Mutational analysis of a minibinder against IPP

The target is the actin-binding protein IPP from Folsomia candida.

Target sequence: MSGNRLSSKKLNGNNTSQGMLQPTWEWTRSHDDRILSLLETGFQSDLTLHLGSEGLKVAVHRIFLQAGSPVLNGKIKASIEDLVIENVDSGIFKIMLKYLYTGKSDVEMGDALHLMQLATEYDIKG

Starting binder sequence: SNFKNKLKRLIKKQAEKNGQKSIVEEPLKKFEKKEYSPKQMKAKVKIFKNFYNASGYRDEEDEKEIEELEKEVEEEEEKEEEKEKSQ

Co-folded model of the target and the binder:
């Protein structure tokens, strides 16, 4: 029997489980969902990207970028904590990050075509 | 729908050549299910043509097919615009 045991002696007035999302692993979720949650939450991230002209900050895990892109592997030195990526649509780059983490792209074909172009620039296969 | 089938084939072929099949797998399923106006199809053909031209890969049959598709979509868009102006 694999039940959850909660031993908290709770004082706060109400049912506090209101569907709040926490950066936790659920063993019943798909692999892709578990890994994607790391990108979404930034849990244990080790690199900050600064994307596009607005400098959008995105917390990432360098190993996924290095494993999936020879170009990014070459840009990510062991000692850096920040990487500036200019001249890129931050939305398309975020889609590429999801692809680097999960190996999948679930977007409309127009975005997928832009992703193919960006992935070619970063030497991402798949 | 004929435009969709032609573009789908070209995208799949280019993705295979570039080693990018996983990038388009799910998007192609969504693309199959949705209907597009001639204007929407023209925009997608243009994005694909720009990507094809930038890739450096050249195939005489594919270039001919891309040009034919572009011409057909432009003709269909023009028909749609003419109907809108005459209303």
């Amino acid at each position: 029997m694999s039940g959850n045991r909660l031993s908290s002696k709770k004082l706060n007035g109400n049912n506090t489980s209101q569907g709040m999302l926490q950066p936790t692993w659920e063993w019943t979720r798909s692999h892709d969902d578990r890994i994607l949650s790391l990108l979404e939450t930034g849990f244990q991230s080790d690199l900050t990207l600064h994307l596009g002209s607005e400098g959008l900050k995105v917390a990432v895990h360098r190993i996924f970028l290095q494993a999936g892109s020879p170009v990014l592997n070459g840009k990510i030195k062991a000692s850096i904590e920040d990487l500036v990526i200019e001249n890129v649509d931050s939305g398309i780059f975020k889609i590429m990050l999801k692809y680097l983490y999960t190996g999948k792209s679930d977007v409309e074909m127009g975005d997928a075509l832009h992703l193919m172009q960006l992935a070619t620039e970063y030497d991402i296969k798949g | 729908s004929n435009f969709k089938n032609k573009l789908k084939r070209l995208i799949k072929k280019q993705a295979e050549k570039n080693g990018q099949k996983s990038i388009v797998e799910e998007p192609l399923k969504k693309f199959e299910k949705k209907e597009y106006s001639p204007k929407q199809m023209k925009a997608k053909v243009k994005i694909f043509k720009n990507f094809y031209n930038a890739s450096g890969y050249r195939d005489e049959e594919d270039e001919k097919e891309i040009e034919e598709l572009e011409k057909e979509v432009e003709e269909e868009e023009e028909k749609e615009e003419e109907k809108e102006k005459s209303q």

All structures and outcomes described here are computed predictions, and none has been measured experimentally.

Mutant 1. S22G with K44L is predicted to be advantageous. In binder helix 3, Lys44 gives up a salt bridge to target Glu108, and Leu44 packs against target Met109 instead. In helix 2, Gly22 hydrogen-bonds to the backbone of target Gly126 as Ser22 did, now through its main chain. Binder Pro27 loses contact with Met109, while binder Glu26 no longer crowds the like-charged target Asp106. Added hydrophobic burial and reduced repulsion may both contribute. This mutant becomes the parent.

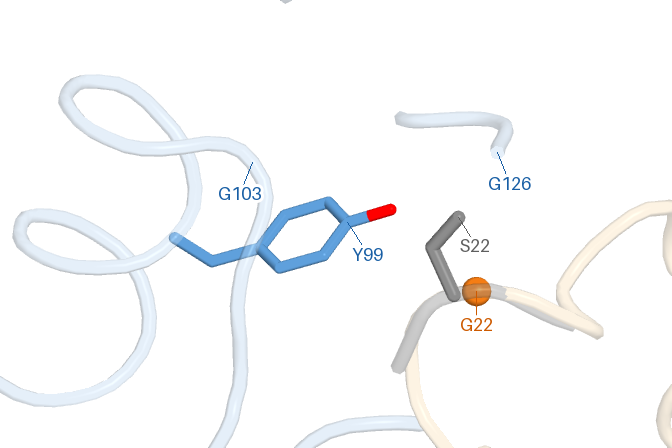
S22G near target Tyr99, Gly103 and Gly126, with the old side chain gray, the new one orange and target residues blue. These views use one predicted model apiece and draw its polar contacts as dashes; the text counts only contacts that most of the models share.

Mutant 2. V24R with E26D is predicted to be severely damaging. No reliable binding pose emerges. In the parent, Val24 of helix 2 rests against target Met116, a nonpolar contact that probably suits a long, charged arginine poorly. Asp26 retains a negative charge where Glu26 grazed target Ser105 and Asp106. The parent is retained.

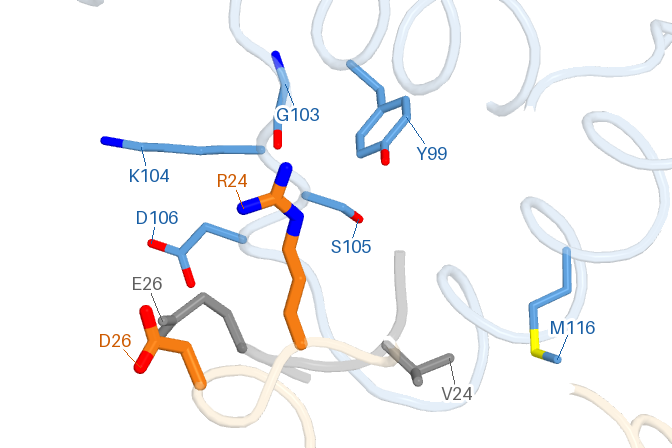
V24R and E26D, laid onto the parent's pose, near target Ser105, Asp106 and Met116.

Mutant 3. G19I with G22S is predicted to be tolerated, with no net gain. Ile19, in the loop before binder helix 2, adds packing against target Lys125, and Ser22 adds a hydrogen bond to target Tyr99. Both keep their backbone bonds to target Gly126. Binder Pro27 regains target Met109, but Glu26 again approaches target Asp106, which may offset the additions. The parent is unchanged.

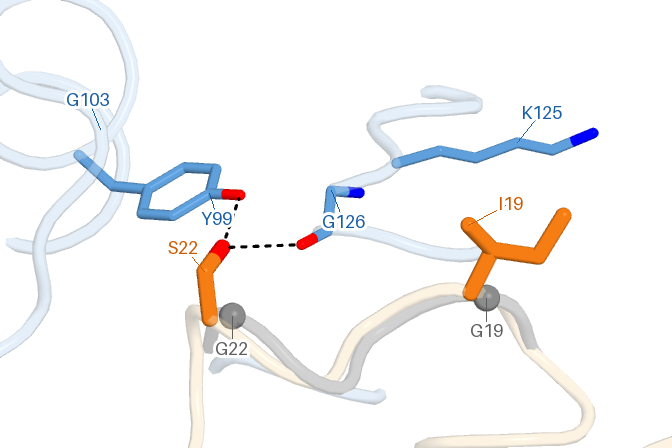
G19I and G22S beside target Tyr99, Lys125 and Gly126.

Mutant 4. Q20L with E26L is predicted to stabilize the complex. Both sites lie in binder helix 2. Leu20 keeps the packing of Gln20 against target Met116 but forfeits its hydrogen bonds to the Met116 backbone and to target Thr120. Leu26 packs against target Ser105 and Asp106, which Glu26 only brushed, and binder Pro27 recovers target Met109. Replacing an acid beside Asp106 with a nonpolar group is a plausible benefit, although neither mutation is tested alone. This mutant is the new parent.

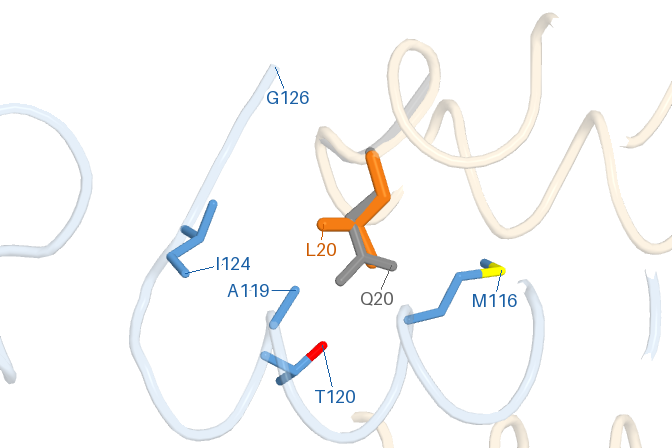
Q20L among target Met116, Ala119, Thr120 and Ile124.

Mutant 5. G22I with F31Q is expected to hurt substantially. Ile22 trades the backbone bond to target Gly126 for packing against target Met96, Tyr99 and Leu115. Gln31, in helix 2, cannot sustain the contact that Phe31 made with target Met109. The binder shifts: Phe3, Lys4 and Leu7 move onto Met109, while Gly19, Ile23 and Val24 lose target Gly126, Tyr99 and Met116, respectively. Excess bulk at 22, lost hydrophobicity at 31, or both may be responsible. Neither mutation is kept.

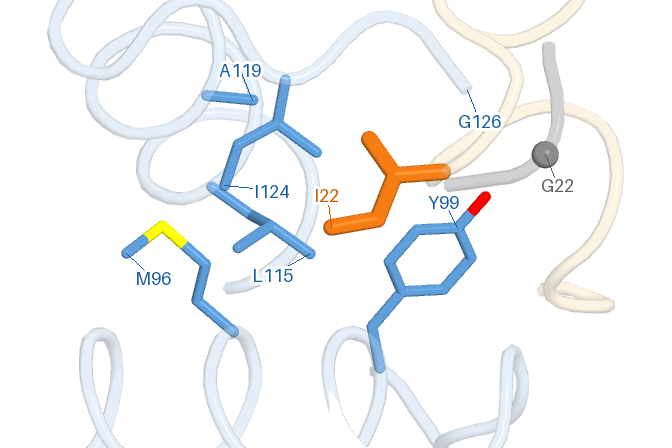
G22I with target Met96, Tyr99, Leu115 and Gly126.

Mutant 6. I23E with I47T is predicted to be very harmful. The complex has no dependable pose. In the parent, Ile23 of helix 2 sits against target Tyr99, Leu115 and Met116, where burying a carboxylate would probably be costly. Ile47 of helix 3 covers target Leu113 and His114, and threonine offers less nonpolar surface for that role. The parent stands.

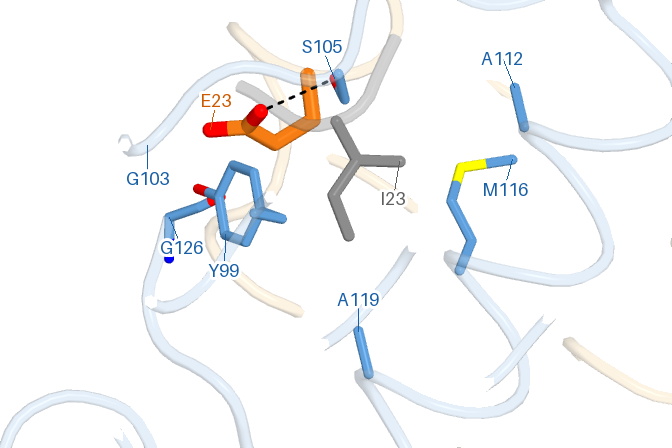
I23E near target Tyr99, Ala112 and Met116.

Mutant 7. K34Q with I47Y is predicted to be harmless but brings no improvement. Gln34, in the loop after binder helix 2, loses the salt bridge from Lys34 to target Glu108. Tyr47 preserves packing against target Leu113 and His114 and extends to Gly110. Either the salt bridge matters little or the larger ring compensates for it. The mutations are not carried forward.

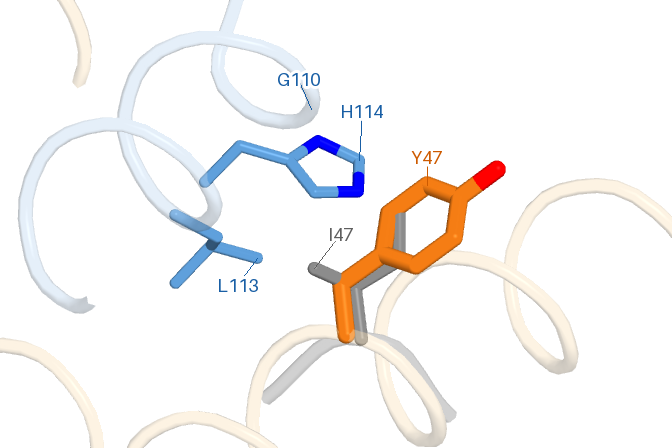
I47Y against target Gly110, Leu113 and His114.

Mutant 8. L28I with I47L performs on a par with the parent in silico. Ile28, in helix 2, contacts target Met109 as Leu28 did. Leu47 retains target Leu113 and His114 and also reaches Gly110. Both swaps conserve size and hydrophobicity, which appear to matter more here than branching. The parent remains in place.

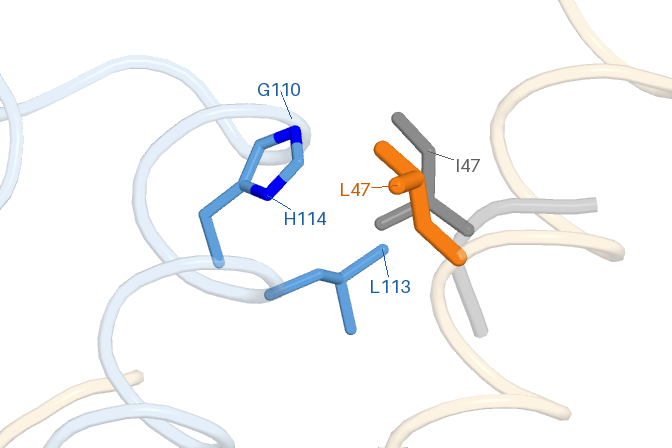
I47L alongside target Gly110, Leu113 and His114.

Mutant 9. F48Y with F51T is predicted to be tolerated, leaving the design about level. In binder helix 3, Tyr48 keeps an aromatic ring against target Leu113. Thr51 still packs against target Met116 and Gln117, and adds hydrogen bonds to Gln117 and the Leu113 backbone. Binder Gln14 also gains Met116. These additions may make up for the loss of the Phe51 ring. The parent is kept.

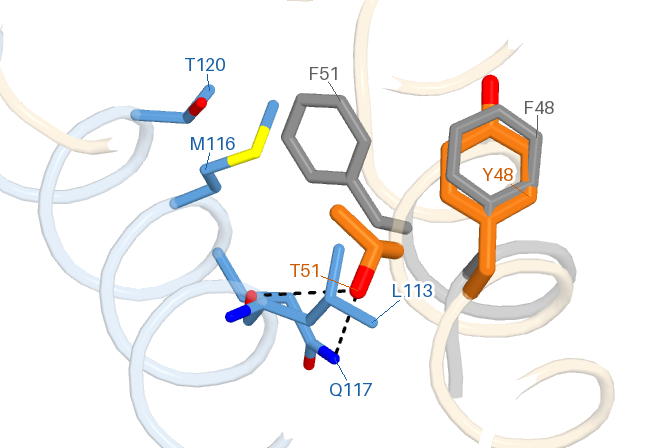
F48Y and F51T facing target Leu113, Met116, Gln117 and Thr120.

Mutant 10. L20N with K30E is predicted to destabilize the complex greatly. The binder finds no credible placement. Asparagine replaces the leucine that packed against target Met116, while charge reversal at position 30 of helix 2 puts an acid where lysine formed a salt bridge with target Asp106. Because polar Gln20 was accommodated earlier, repulsion is the more appealing explanation, although the shorter Asn20 could contribute. Both mutations are dropped.

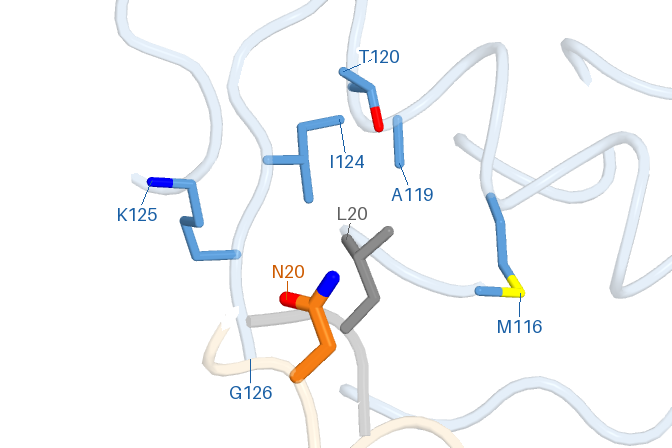
L20N, laid onto the parent's pose, near target Met116, Ala119 and Thr120.

Mutant 11. L20H with F48P underperforms by a wide margin in silico. His20 keeps target Met116, adds Ala119 and Thr120, and hydrogen-bonds to the Ile124 backbone, while binder Ile47 gains target Gly110. Pro48, however, scarcely reaches target Leu113, which Phe48 covered. Proline also lacks the amide hydrogen that a helix needs, so lost packing and a weakened helix 3 may outweigh the new contacts. The parent is retained.

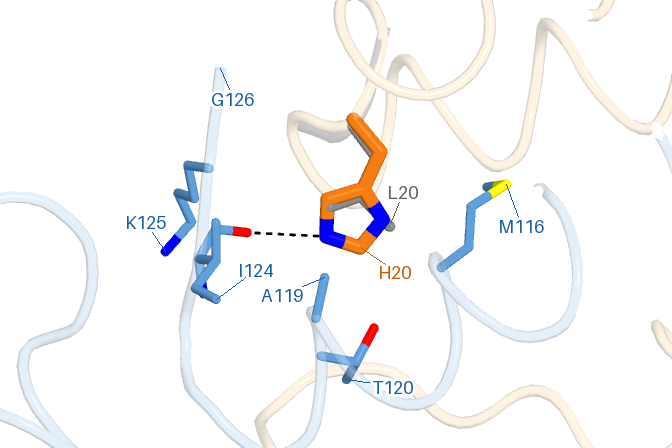
L20H among target Met116, Ala119, Thr120 and Ile124.

Mutant 12. I23L with A54M is expected neither to help nor to hurt. Leu23 keeps target Tyr99 and Leu115 and gains backbone hydrogen bonds with Ser105 and Gly126, but loses Met116. In helix 3, Met54 packs against target Gln117 and Thr120, whereas Ala54 only grazed Gln117. Binder Ile47 gains a hydrogen bond to Gln117, and Pro27 loses target Met109. Gains and losses seem to balance, and the parent is unchanged.

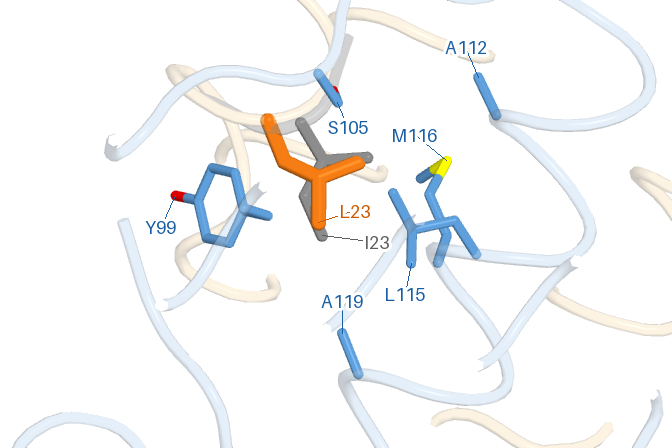
I23L with target Tyr99, Ser105, Leu115 and Met116.

Mutant 13. G19N with G22S is predicted to be harmless, though no better than the parent. Asn19 packs against target Lys125, Ser22 both packs against and hydrogen-bonds to target Tyr99, and the backbone bonds to target Gly126 persist. As in mutant 3, the main-chain pairing seems to matter more than the added side-chain contacts. Both glycines stay in the parent.

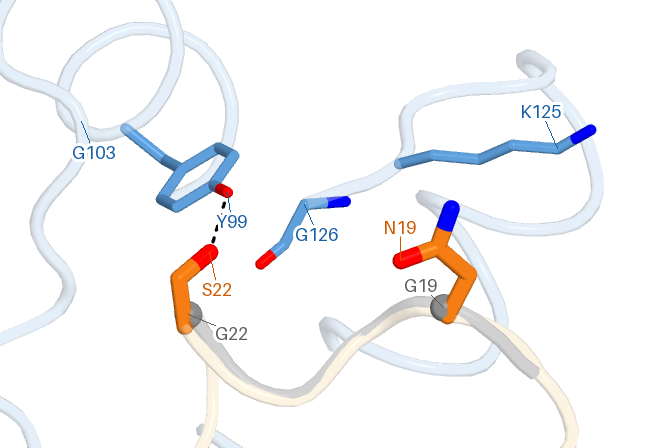
G19N and G22S beside target Tyr99, Lys125 and Gly126.

Mutant 14. F31L with A54K is predicted to be tolerated without benefit. Leu31 maintains the contact with target Met109, suggesting that this position does not need an aromatic ring. Lys54 packs against target Gln117, but, as with Met54, a longer side chain here yields no evident advantage. Neither mutation is adopted.

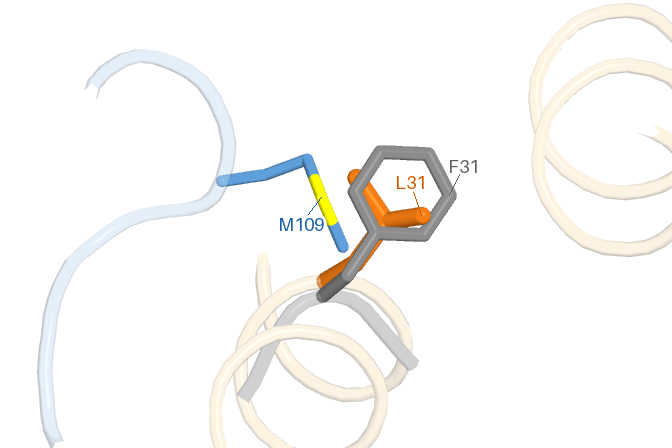
F31L next to target Met109.

Mutant 15. A15V with P27K is predicted to be highly damaging. Val15, in helix 1, packs against target Met116, which Ala15 hardly reached. Lys27 keeps target Val107 and Ala112 but loses Met109, and neighboring Leu26 leaves target Ser105 and Asp106. New contacts from binder Ile23 to Ser105 and from Leu44 to target Leu113 do not compensate. A flexible, charged lysine probably fits this nonpolar site less well than compact proline, though crowding by Val15 cannot be excluded. The parent stands.

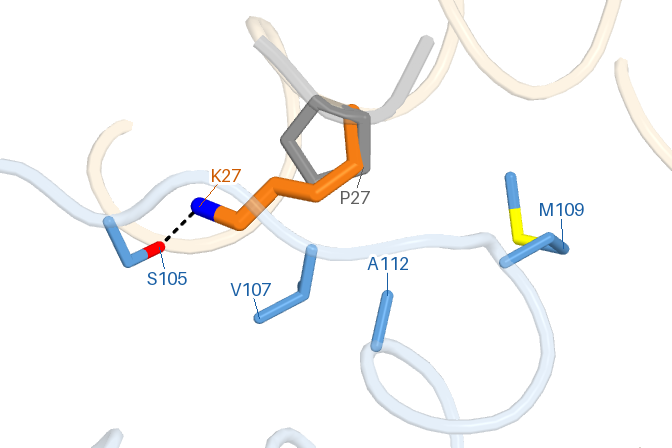
P27K near target Ser105, Val107, Met109 and Ala112.

Mutant 16. L28Q with F51Y is expected to hurt considerably. Gln28 makes no lasting target contact, whereas Leu28 packed against target Met109. Tyr51 retains target Met116 and Gln117. Binder Leu7, Gln14 and Ile23 gain contacts, but Gly22, Leu26 and Pro27 lose target Gly126, Ser105 and Val107, respectively. A polar residue at 28 may unseat helix 2, although its effect is not separated from that of Tyr51. The mutations are not kept.

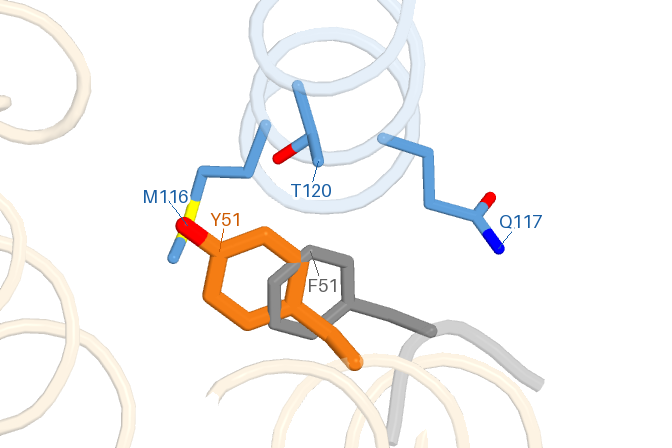
F51Y facing target Met116, Gln117 and Thr120.

The best design overall is mutant 4, which carries Q20L, S22G, E26L and K44L and greatly outperforms the starting binder in silico, with a confidently predicted interface.

Final binder sequence: SNFKNKLKRLIKKQAEKNGLKGIVELPLKKFEKKEYSPKQMKALVKIFKNFYNASGYRDEEDEKEIEELEKEVEEEEEKEEEKEKSQ

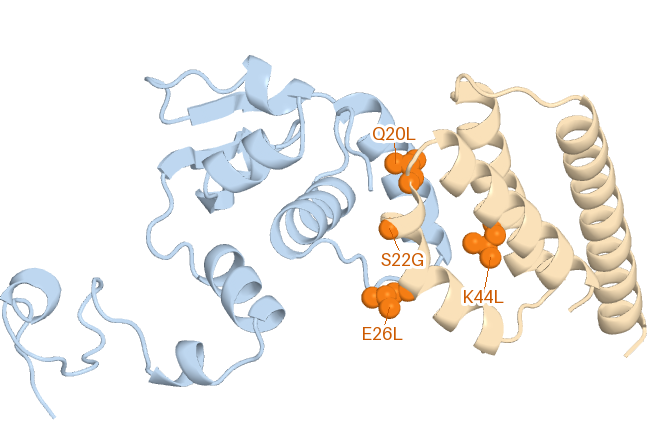
The final complex, with the target pale blue, the binder pale orange and side chains that differ from the start as orange spheres.

The predictions favor hydrophobic coverage of the target helix bearing Met109, Leu113 and Met116. Binder Ile11, Pro27, Leu28, Phe31 and Leu44 surround Met109; Ile11, Ile47 and Phe48 cover Leu113; and Leu20, Ile23, Val24 and Phe51 meet Met116, with Ile23 also reaching target Tyr99 and Leu115. Similar nonpolar residues are accepted at binder positions 23, 28, 31 and 47, as are tyrosine at 47 or 48 and threonine at 51. At the edges, the predictions favor backbone pairing of positions 19 and 22 with target Gly126, glycine or serine at 22, and leucine at 26 and lysine at 30 beside target Asp106. Salt bridges to target Glu108 appear less important, and larger side chains at 19 or 54 bring no predicted gain.

Because every mutant pairs two mutations, the features to avoid are inferred: charges at binder positions 23, 24 or 27, glutamine at 28 or 31, acids facing target Asp106, bulk at 22, and proline at 48 within helix 3.